Replacements in an antibody Fv against a PRC-barrel protein

An arginine on a strand was the most distinctive residue of the site, a long, positively charged side chain on a surface rich in valines and acidic loop residues. The target was a PRC-barrel domain-containing protein from Erysipelotrichaceae, and the binder was an antibody Fv.

Target sequence: MRFSEFCTKDVVSVDNGEVLGMPCDLEFDEHYQICILYVMSRPSGMKRLFPWLFHGEERMVRIAQIVRVGKDVILVSTC

Starting design: VH: EVQLVESGGGLVQPGGSLRLSCAASGFTISDYAMSWVRQAPGKGLEWVSVIYTDGSTKYADSVKGRFTISRHNSKNTLYLQMNSLRAEDTAVYYCARMFLKSKVWGQGTTVTVSS VL: DIVMTQSPSFLSASVGDRVTITCRASQGIDDFLAWYQQKPGKAPKLLIYAVDVLDSGVPSRFSGSGSGTEFTLTISSLQPEDFATYYCQQGRLGGSITFGQGTKLEIK

Backbone model:
Amino acid sequence: MRFSEFCTKDVVSVDNGEVLGMPCDLEFDEHYQICILYVMSRPSGMKRLFPWLFHGEERMVRIAQIVRVGKDVILVSTC
Amino acid sequence: EVQLVESGGGLVQPGGSLRLSCAASGFTISDYAMSWVRQAPGKGLEWVSVIYTDGSTKYADSVKGRFTISRHNSKNTLYLQMNSLRAEDTAVYYCARMFLKSKVWGQGTTVTVSS
Amino acid sequence: DIVMTQSPSFLSASVGDRVTITCRASQGIDDFLAWYQQKPGKAPKLLIYAVDVLDSGVPSRFSGSGSGTEFTLTISSLQPEDFATYYCQQGRLGGSITFGQGTKLEIK
């Protein structure tokens, strides 16, 4: 699976149902192993009209928090 | 300690109203999808309603238009307003931190709808 | 609402048996499926979430499988404490939540 395909999926907490956003970046450790998935939320409502002022919020998800990668959704543990 | 405690159950006549409360401790209810689930005597679990973190709500078809889920974030309390009660609404009502990984349930409060 | 249909509704089995309970969804639920165990007078206990992930403290004799609209709970070697009623539950994001009608597992 290419990362661009991974980025098309919604990241959702199994604990609270929160949609964190979509994957946007990765972080590697000193051994070149992926350790963090960066997830970007999108601005909603009126904030979409002011993209220079309102950006999505970036959130870190440790790779160990990924519970399951489905067709349309990546399920993560946030506890 | 994470805990949910239901209250407000009792005996009510058909057509009456009742408000259930669910007090949460050890976590913030607005951070989770919160649900009411009921179980009639000798029957299975029936989901009643959910309020999601964004405040959106959904209801089972059997209660739409009669029941309203809400929360009071500063009191850390979930509510179920039940109107136009019917005999088939008789059940133990649980509140739960309910989405996919639903580990936290209350002990239940009993609602009896009888003339 | 998405209808969740469990089979069988009632199952009689002996200690040591392998038991399988099936849950069918009326439409796709992605991987938003959980299994619960309930004993009389108690609130339900989570066993499995996200189709096949065991909750912490759940014995390894429990397993889940399935995809799309067909899902199974398997108990590989039934123990005395496993006699209970079992429910599947779907919770597609932002939608209604529904339970299966339950499977009562009794001692033979």

All structures and outcomes came from computational prediction, and none was confirmed by experiment. Residues were numbered sequentially along each chain, not by an antibody scheme. At each step, a script made replacements in the template, meaning the best design so far.

Step 1 made heavy K101S in CDR-H3 and light V53E in CDR-L2. The starting design had no reliable placement on the target, so what the old residues touched was unknown. The pair likely made a looser binder than the template in the model, and was dropped. The variant could not be placed either, leaving no contacts to explain the result.

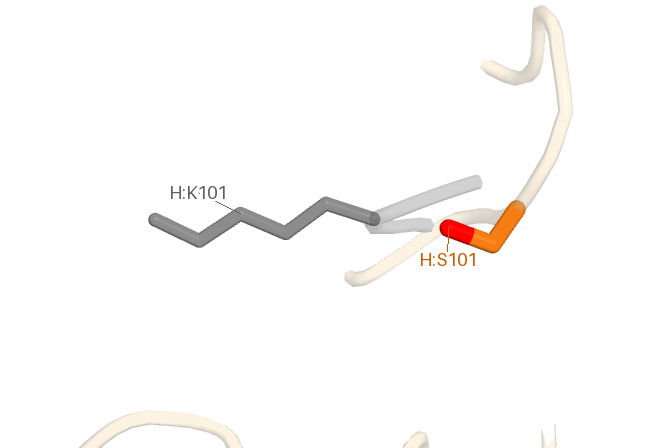
Heavy K101S, with the old binder laid onto the new pose, the old side chain gray and the new one orange; target residues, blue in close-ups, were too distant to draw here. Throughout, dashed lines are the polar contacts of just the one model drawn; the description keeps to bonds found in a majority of the models.

Step 2 made heavy T57I in CDR-H2 and light V53N, again with no known contacts for the old residues. In silico, affinity improved over the template, and both replacements were carried forward. The complex now had a defined pose, in which light N53 rested against target V67 and heavy I57 made no lasting contact. The light replacement may have mattered more, being at the interface, but neither was tested alone.

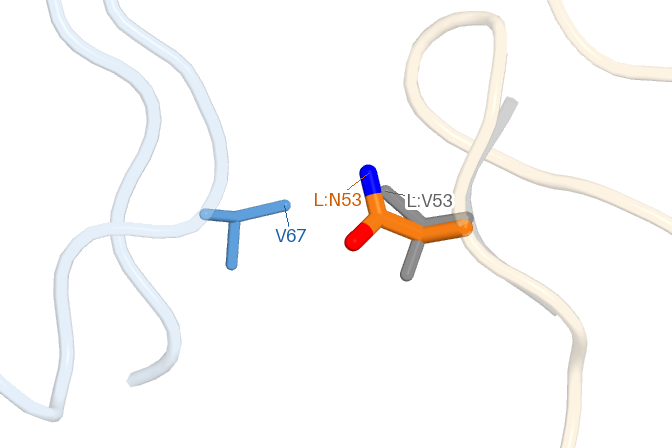
Light V53N beside target V67.

Step 3 made heavy M98N in CDR-H3, where the methionine had no consistent contact with the target. Predicted binding improved, and the variant became the template. Heavy N98 hydrogen-bonded to the backbone of target V14 and D15 and lay against target N16. Meanwhile, heavy F99 lost its packing with target V12 and V14, as did light N53 with target V67. A short amide suits the exposed backbone of a loop, and those bonds probably outweighed the lost packing.

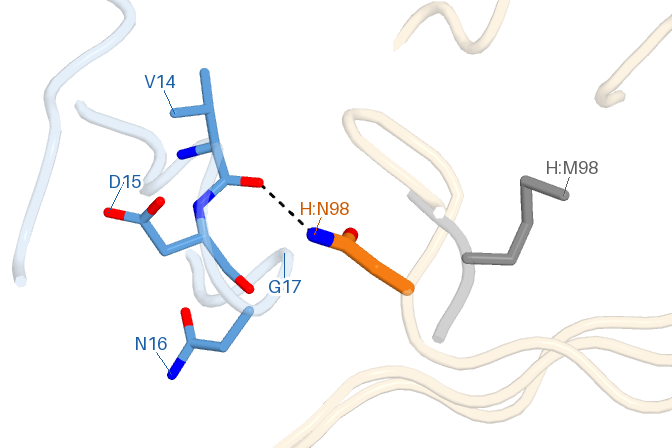
Heavy M98N with target V14, D15, N16 and G17.

Step 4 combined heavy K101Y with light D30L and F32W in CDR-L1. Heavy K101 had touched target V14 and formed a salt bridge with target D15. Light D30 had lain against target G70, D72 and V73, bonding to the backbone of target K71 and D72 despite the nearby like charge. Light F32 had covered target V73 and L75. The outcome for predicted binding was a steep decline, and the template stayed. No dependable pose remained. Losing the salt bridge and backbone bonds may have cost more than any relief of repulsion, and the larger ring may also have fitted poorly.

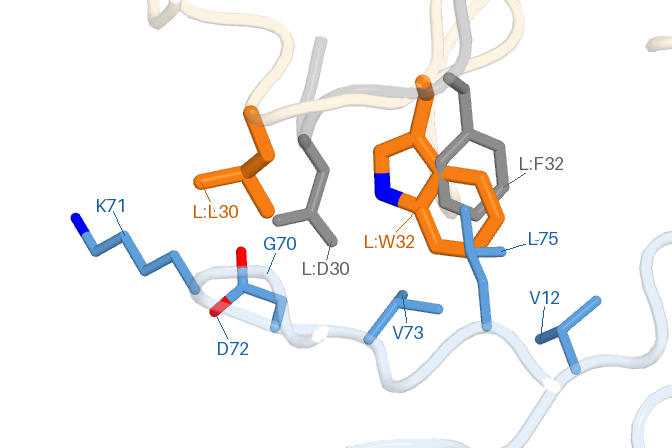
Light D30L and F32W, laid onto the earlier pose, with target V12, G70, K71, D72, V73 and L75.

Step 5 made heavy N98Y and light D30T, replacing residues that had bonded to the backbone around target D15 and target D72, respectively. This binder was predicted to engage the target far less tightly than the template, and was set aside. Its placement was uncertain. Tyrosine was plausibly too large for the asparagine's position, though the threonine could have contributed.

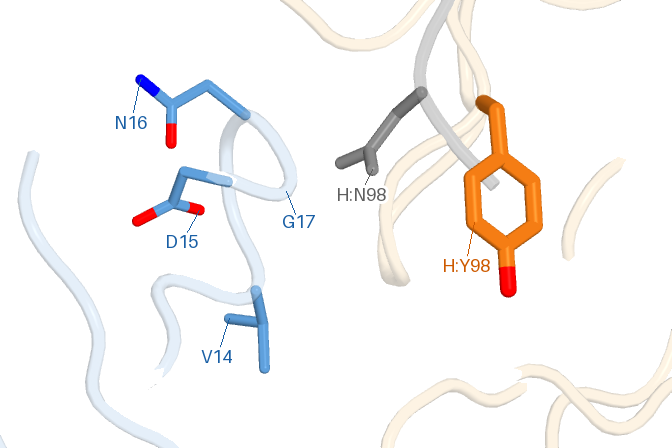
Heavy N98Y, laid onto the earlier pose, with target V14 through G17.

Step 6 made heavy N98D, light F32W and light N53S. Heavy N98 had held the target's loop backbone, light F32 had met target V73 and L75, and light N53 had only grazed target V67. By prediction, the three made a much looser binder, and none was kept. There were no trustworthy new contacts. Aspartate matches asparagine in size but lacks its hydrogen-bond donor and would put negative charge near target D15, which offered one likely cause.

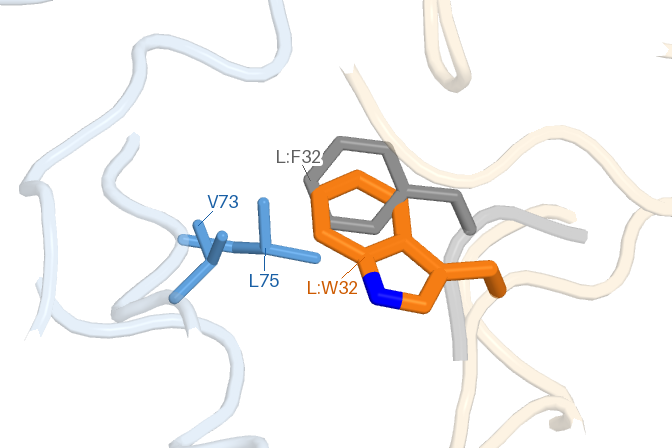
Light F32W with target V73 and L75.

Step 7 made light Y49L in the framework, light N53E, and light L93I in CDR-L3. The tyrosine had brushed target V14 and V67, the asparagine had brushed target V67, and the leucine had sat against target V19. Computed affinity declined sharply relative to the template, which was retained. The pose became unreliable. Altered hydrophobic shapes or an extra negative charge could have been responsible, but their effects could not be separated.

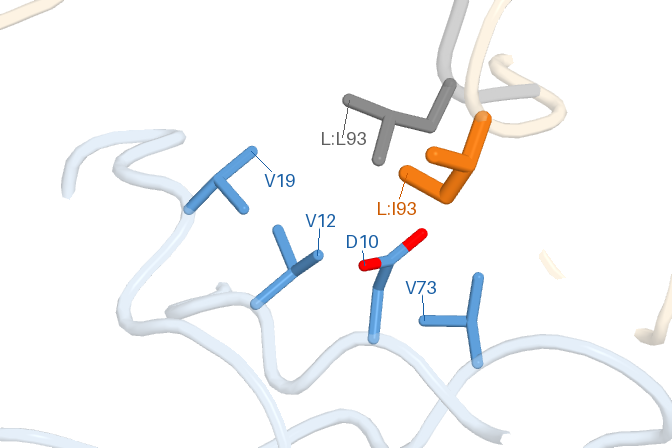
Light L93I, laid onto the earlier pose, with target D10, V12, V19 and V73.

Step 8 made heavy N98D, heavy K101S and light N53R. The old heavy residues had held target D15 by its backbone and its charge, while light N53 lay at the edge of target V67. Modelled binding was severely impaired, and the variant was discarded. No clear pose emerged, perhaps because CDR-H3 had lost both kinds of hold on that loop.

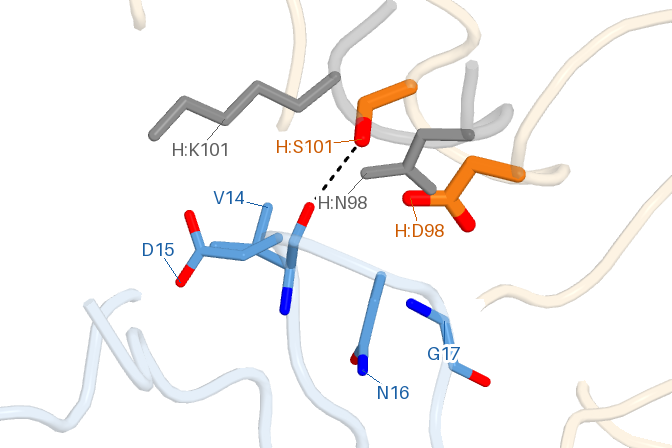
Heavy N98D and K101S with target V14, D15, N16 and G17.

Step 9 made only heavy N98D and K101S, replacing the same two partners of target D15. The predicted outcome for binding was again a large decline, so the template stood. This variant also lacked a settled pose. The heavy pair was thus damaging without light N53R, plausibly because it left an acid, and no lysine, facing an acidic loop.

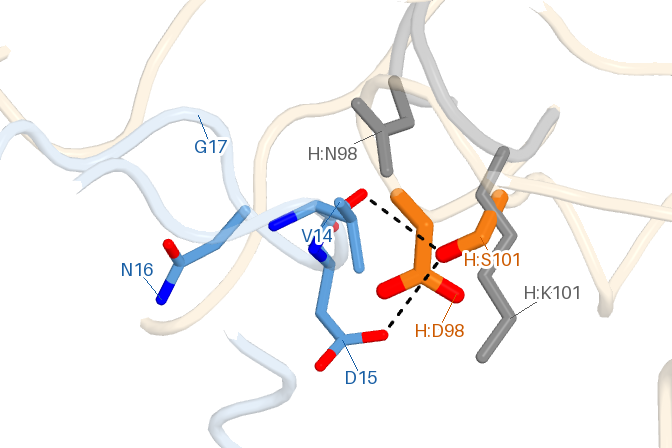
Heavy N98D and K101S beside the target loop from V14 to G17.

Step 10 made heavy L100Y, light D31E and light A50L. Heavy L100 had pressed against target V14, light D31 had packed and formed a salt bridge with target R68, and light A50 had just reached target V67, R68 and L75. The resulting binder was expected to hold the target much less tightly than the template, and was not kept. Its contacts could not be assigned. Every replacement enlarged a side chain, so crowding was a reasonable explanation.

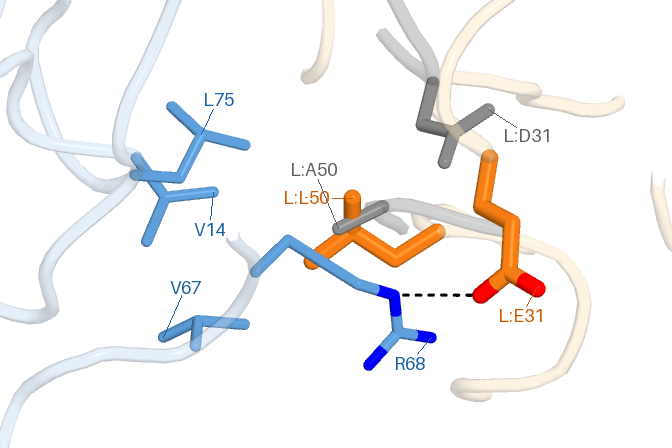
Light A50L and D31E with target V14, V67, R68 and L75.

Step 11 made heavy N98E alone, exchanging the amide that had bonded to the backbone of target V14 and D15. In the model this made a far looser binder, and the asparagine stayed. The single replacement was enough to unsettle the pose. Glutamate is longer, acidic and unable to donate those bonds. Since methionine had allowed a pose here without them, the charge near target D15 probably added to the harm.

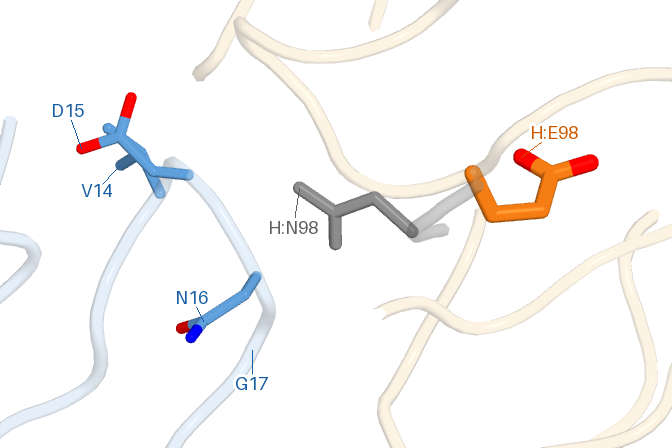
Heavy N98E with target V14, D15, N16 and G17.

Step 12 made heavy N98D and light D31E, at the contacts with the target's loop backbone and target R68, respectively. In silico, affinity fell far below that of the template, and both were dropped. No credible pose was found. The result fitted a poor tolerance for acid at heavy 98, although lengthening the arginine's partner might also have hurt.

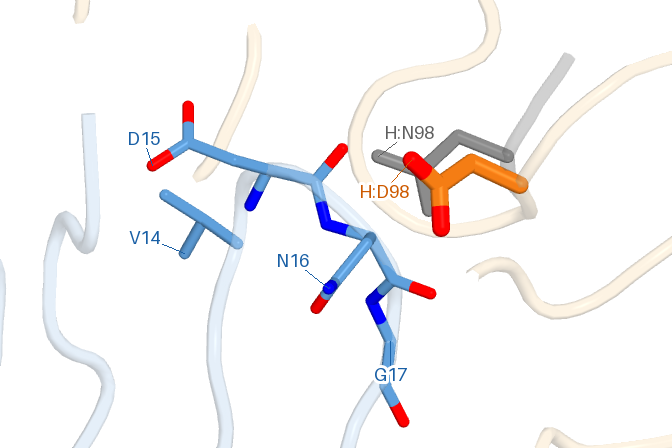
Heavy N98D with target V14 through G17.

Step 13 made light Y49R, at the framework tyrosine that had lightly touched target V14 and V67. Predicted binding was greatly impaired, and the tyrosine was retained. The variant could not be placed with confidence. Such faint contacts hardly explained so large a loss. Arginine may have been unwelcome beside the valines, or the ring may have supported neighbouring binder loops.

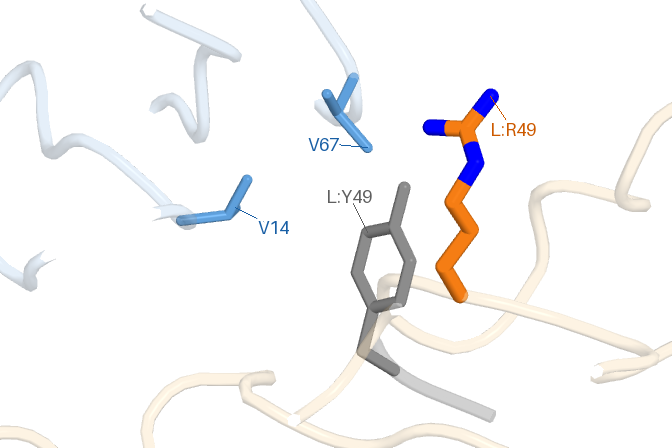
Light Y49R with target V14 and V67.

Step 14 made heavy F99V and light L93A, whose old side chains had leaned on target G17 and V19, respectively. The computed outcome was a large decline in binding, and the template was unchanged. The pose was no longer well defined. Both replacements shrank hydrophobic side chains and probably left gaps in the packing.

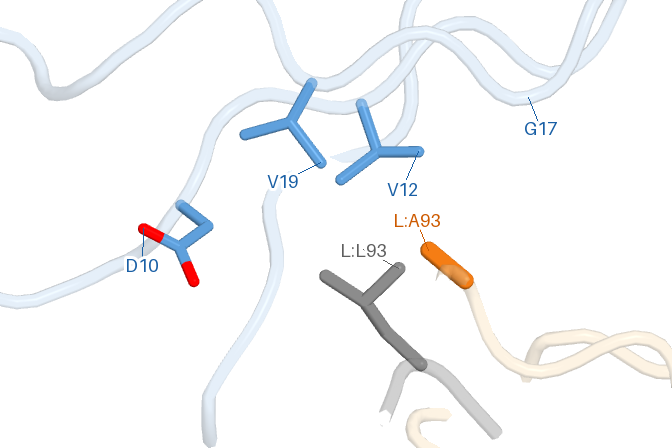
Light L93A, laid onto the earlier pose, with target D10, V12, G17 and V19.

Step 15 made light G94N and S96A in CDR-L3, where neither old residue had regularly touched the target. The binder bearing them was predicted to engage the target more tightly than the template, and took its place. The new residues made no persistent contact either, so contacts did not explain the gain. Replacing glycine may have stiffened the loop carrying light L93.

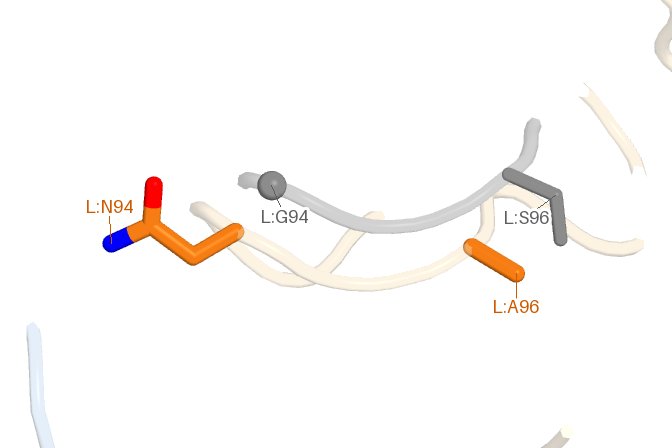
Light G94N and S96A, with no target residue near enough to draw.

Step 16 made heavy D31S in CDR-H1 and light G95T in CDR-L3. Heavy D31 had hydrogen-bonded through its backbone to target N16, while light G95 had no stable contact. The pair likely made a tighter binder, by prediction, and was carried forward. Heavy S31 only skimmed target N16, and light T95 gained no regular partner. Heavy N98 added packing with target D15, and heavy F99 with target V14 and N16. In exchange, heavy Y32 lost its packing and heavy A33 its backbone bond with target N16, and heavy T53 came off target E18. Removing an acid near the acidic loop or restraining CDR-L3 could have helped.

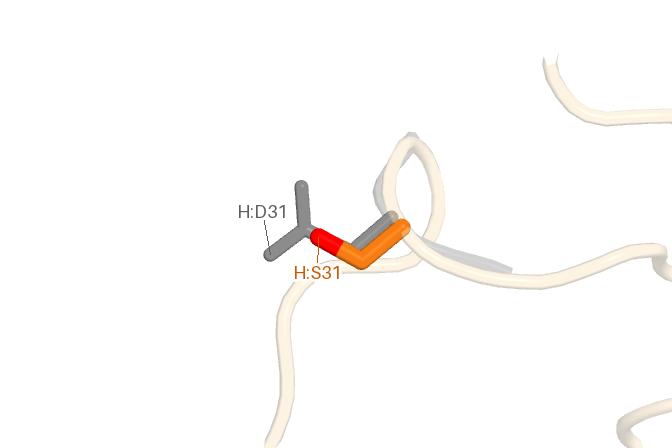
Heavy D31S, with the old binder laid onto the new pose and no target residue close enough to draw.

Step 17 made heavy K101R, heavy K103S and light G91F. Of the old residues, only heavy K101 had a steady contact, its salt bridge with target D15. Computed affinity improved over the template, and all three were adopted. Heavy R101 kept the bridge, lay against target V14, bonded to it backbone to backbone, and hydrogen-bonded to target S77. Heavy S103 and light F91 made no lasting contact. Heavy S31, Y32 and T53 closed in on target N16, while heavy N98 let go of target D15 and light D52 lost its packing with target R68. Arginine's reach and extra donors plausibly helped, though that replacement was not isolated.

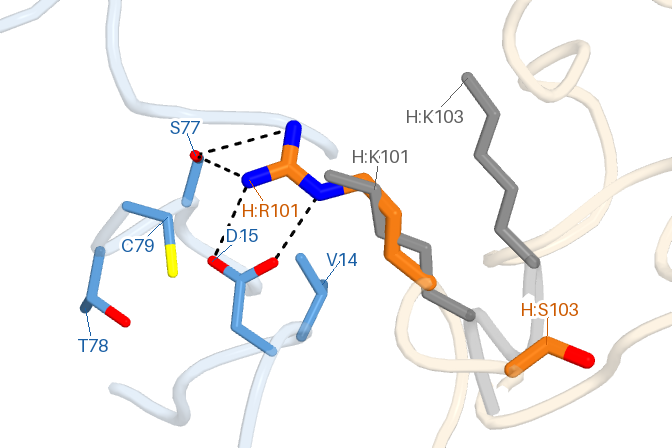
Heavy K101R and K103S with target V14, D15, S77, T78 and C79.

Step 18 made light A50V and D52F in CDR-L2. The alanine had grazed target V67, R68 and L75, and the aspartate had formed a salt bridge with target R68. Modelled binding was strongly impaired, and the template stayed. No reliable pose survived. The lost charge pair, added bulk near the arginine, or both were probably to blame.

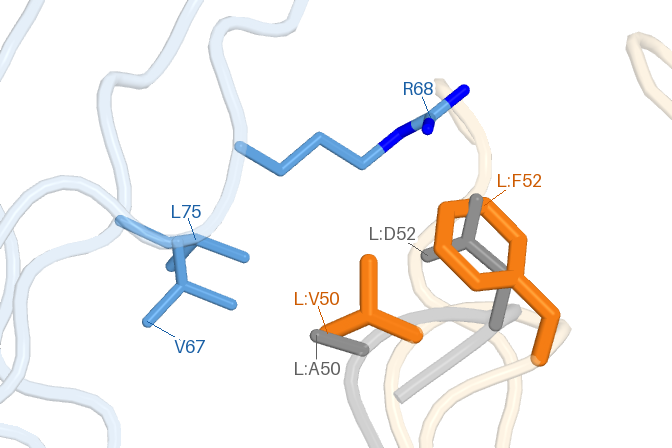
Light A50V and D52F with target V67, R68 and L75.

The best design was the template from step 17. It carried heavy D31S, T57I, M98N, K101R and K103S, with light V53N, G91F, G94N, G95T and S96A. Its predicted binding was far better than that of the start, and its modelled interface was moderately confident.

Final design: VH: EVQLVESGGGLVQPGGSLRLSCAASGFTISSYAMSWVRQAPGKGLEWVSVIYTDGSIKYADSVKGRFTISRHNSKNTLYLQMNSLRAEDTAVYYCARNFLRSSVWGQGTTVTVSS VL: DIVMTQSPSFLSASVGDRVTITCRASQGIDDFLAWYQQKPGKAPKLLIYAVDNLDSGVPSRFSGSGSGTEFTLTISSLQPEDFATYYCQQFRLNTAITFGQGTKLEIK

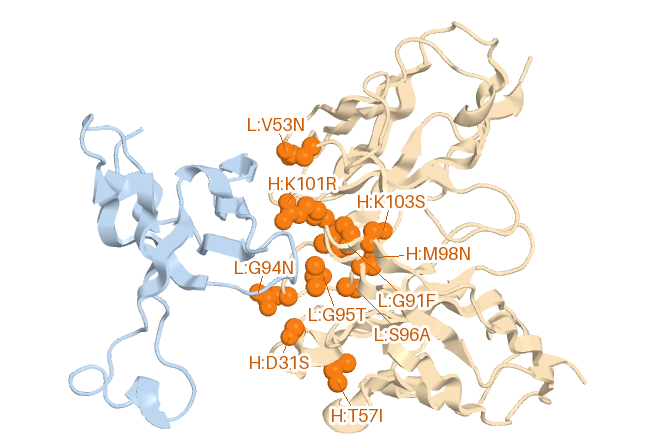
The whole final complex, with the target pale blue, the binder pale orange and side chains that differed from the start as orange spheres.

The predictions favored a binder that met the target loop from V14 to G17 with positive charge, hydrogen bonds and hydrophobic packing. Arginine at heavy 101 paired with target D15, heavy S102 bonded to that residue's backbone, and the large nonpolar heavy F99 and L100 covered target V14. Heavy S31, Y32 and T53 gathered around target N16. A small neutral amide did best among the residues tried at heavy 98, although it was no longer a main contact in the final interface.

Along the target's strands, the predictions favored aspartates at light 31 and 52 for target R68, supported by light V51 and the backbone of light G66. Hydrophobic side chains took the neighbouring patch, with light F32 over target V12, V73 and L75, and light L93 on target V12. The clearest things to avoid were glutamate at heavy 98 and arginine at light 49, each harmful alone in the model. Combined replacements also argued, less directly, against aspartate at heavy 98, removing the charge at heavy 101 or light 52, replacing light D30, enlarging light 31, 32 or 50, and shrinking heavy F99 or light L93.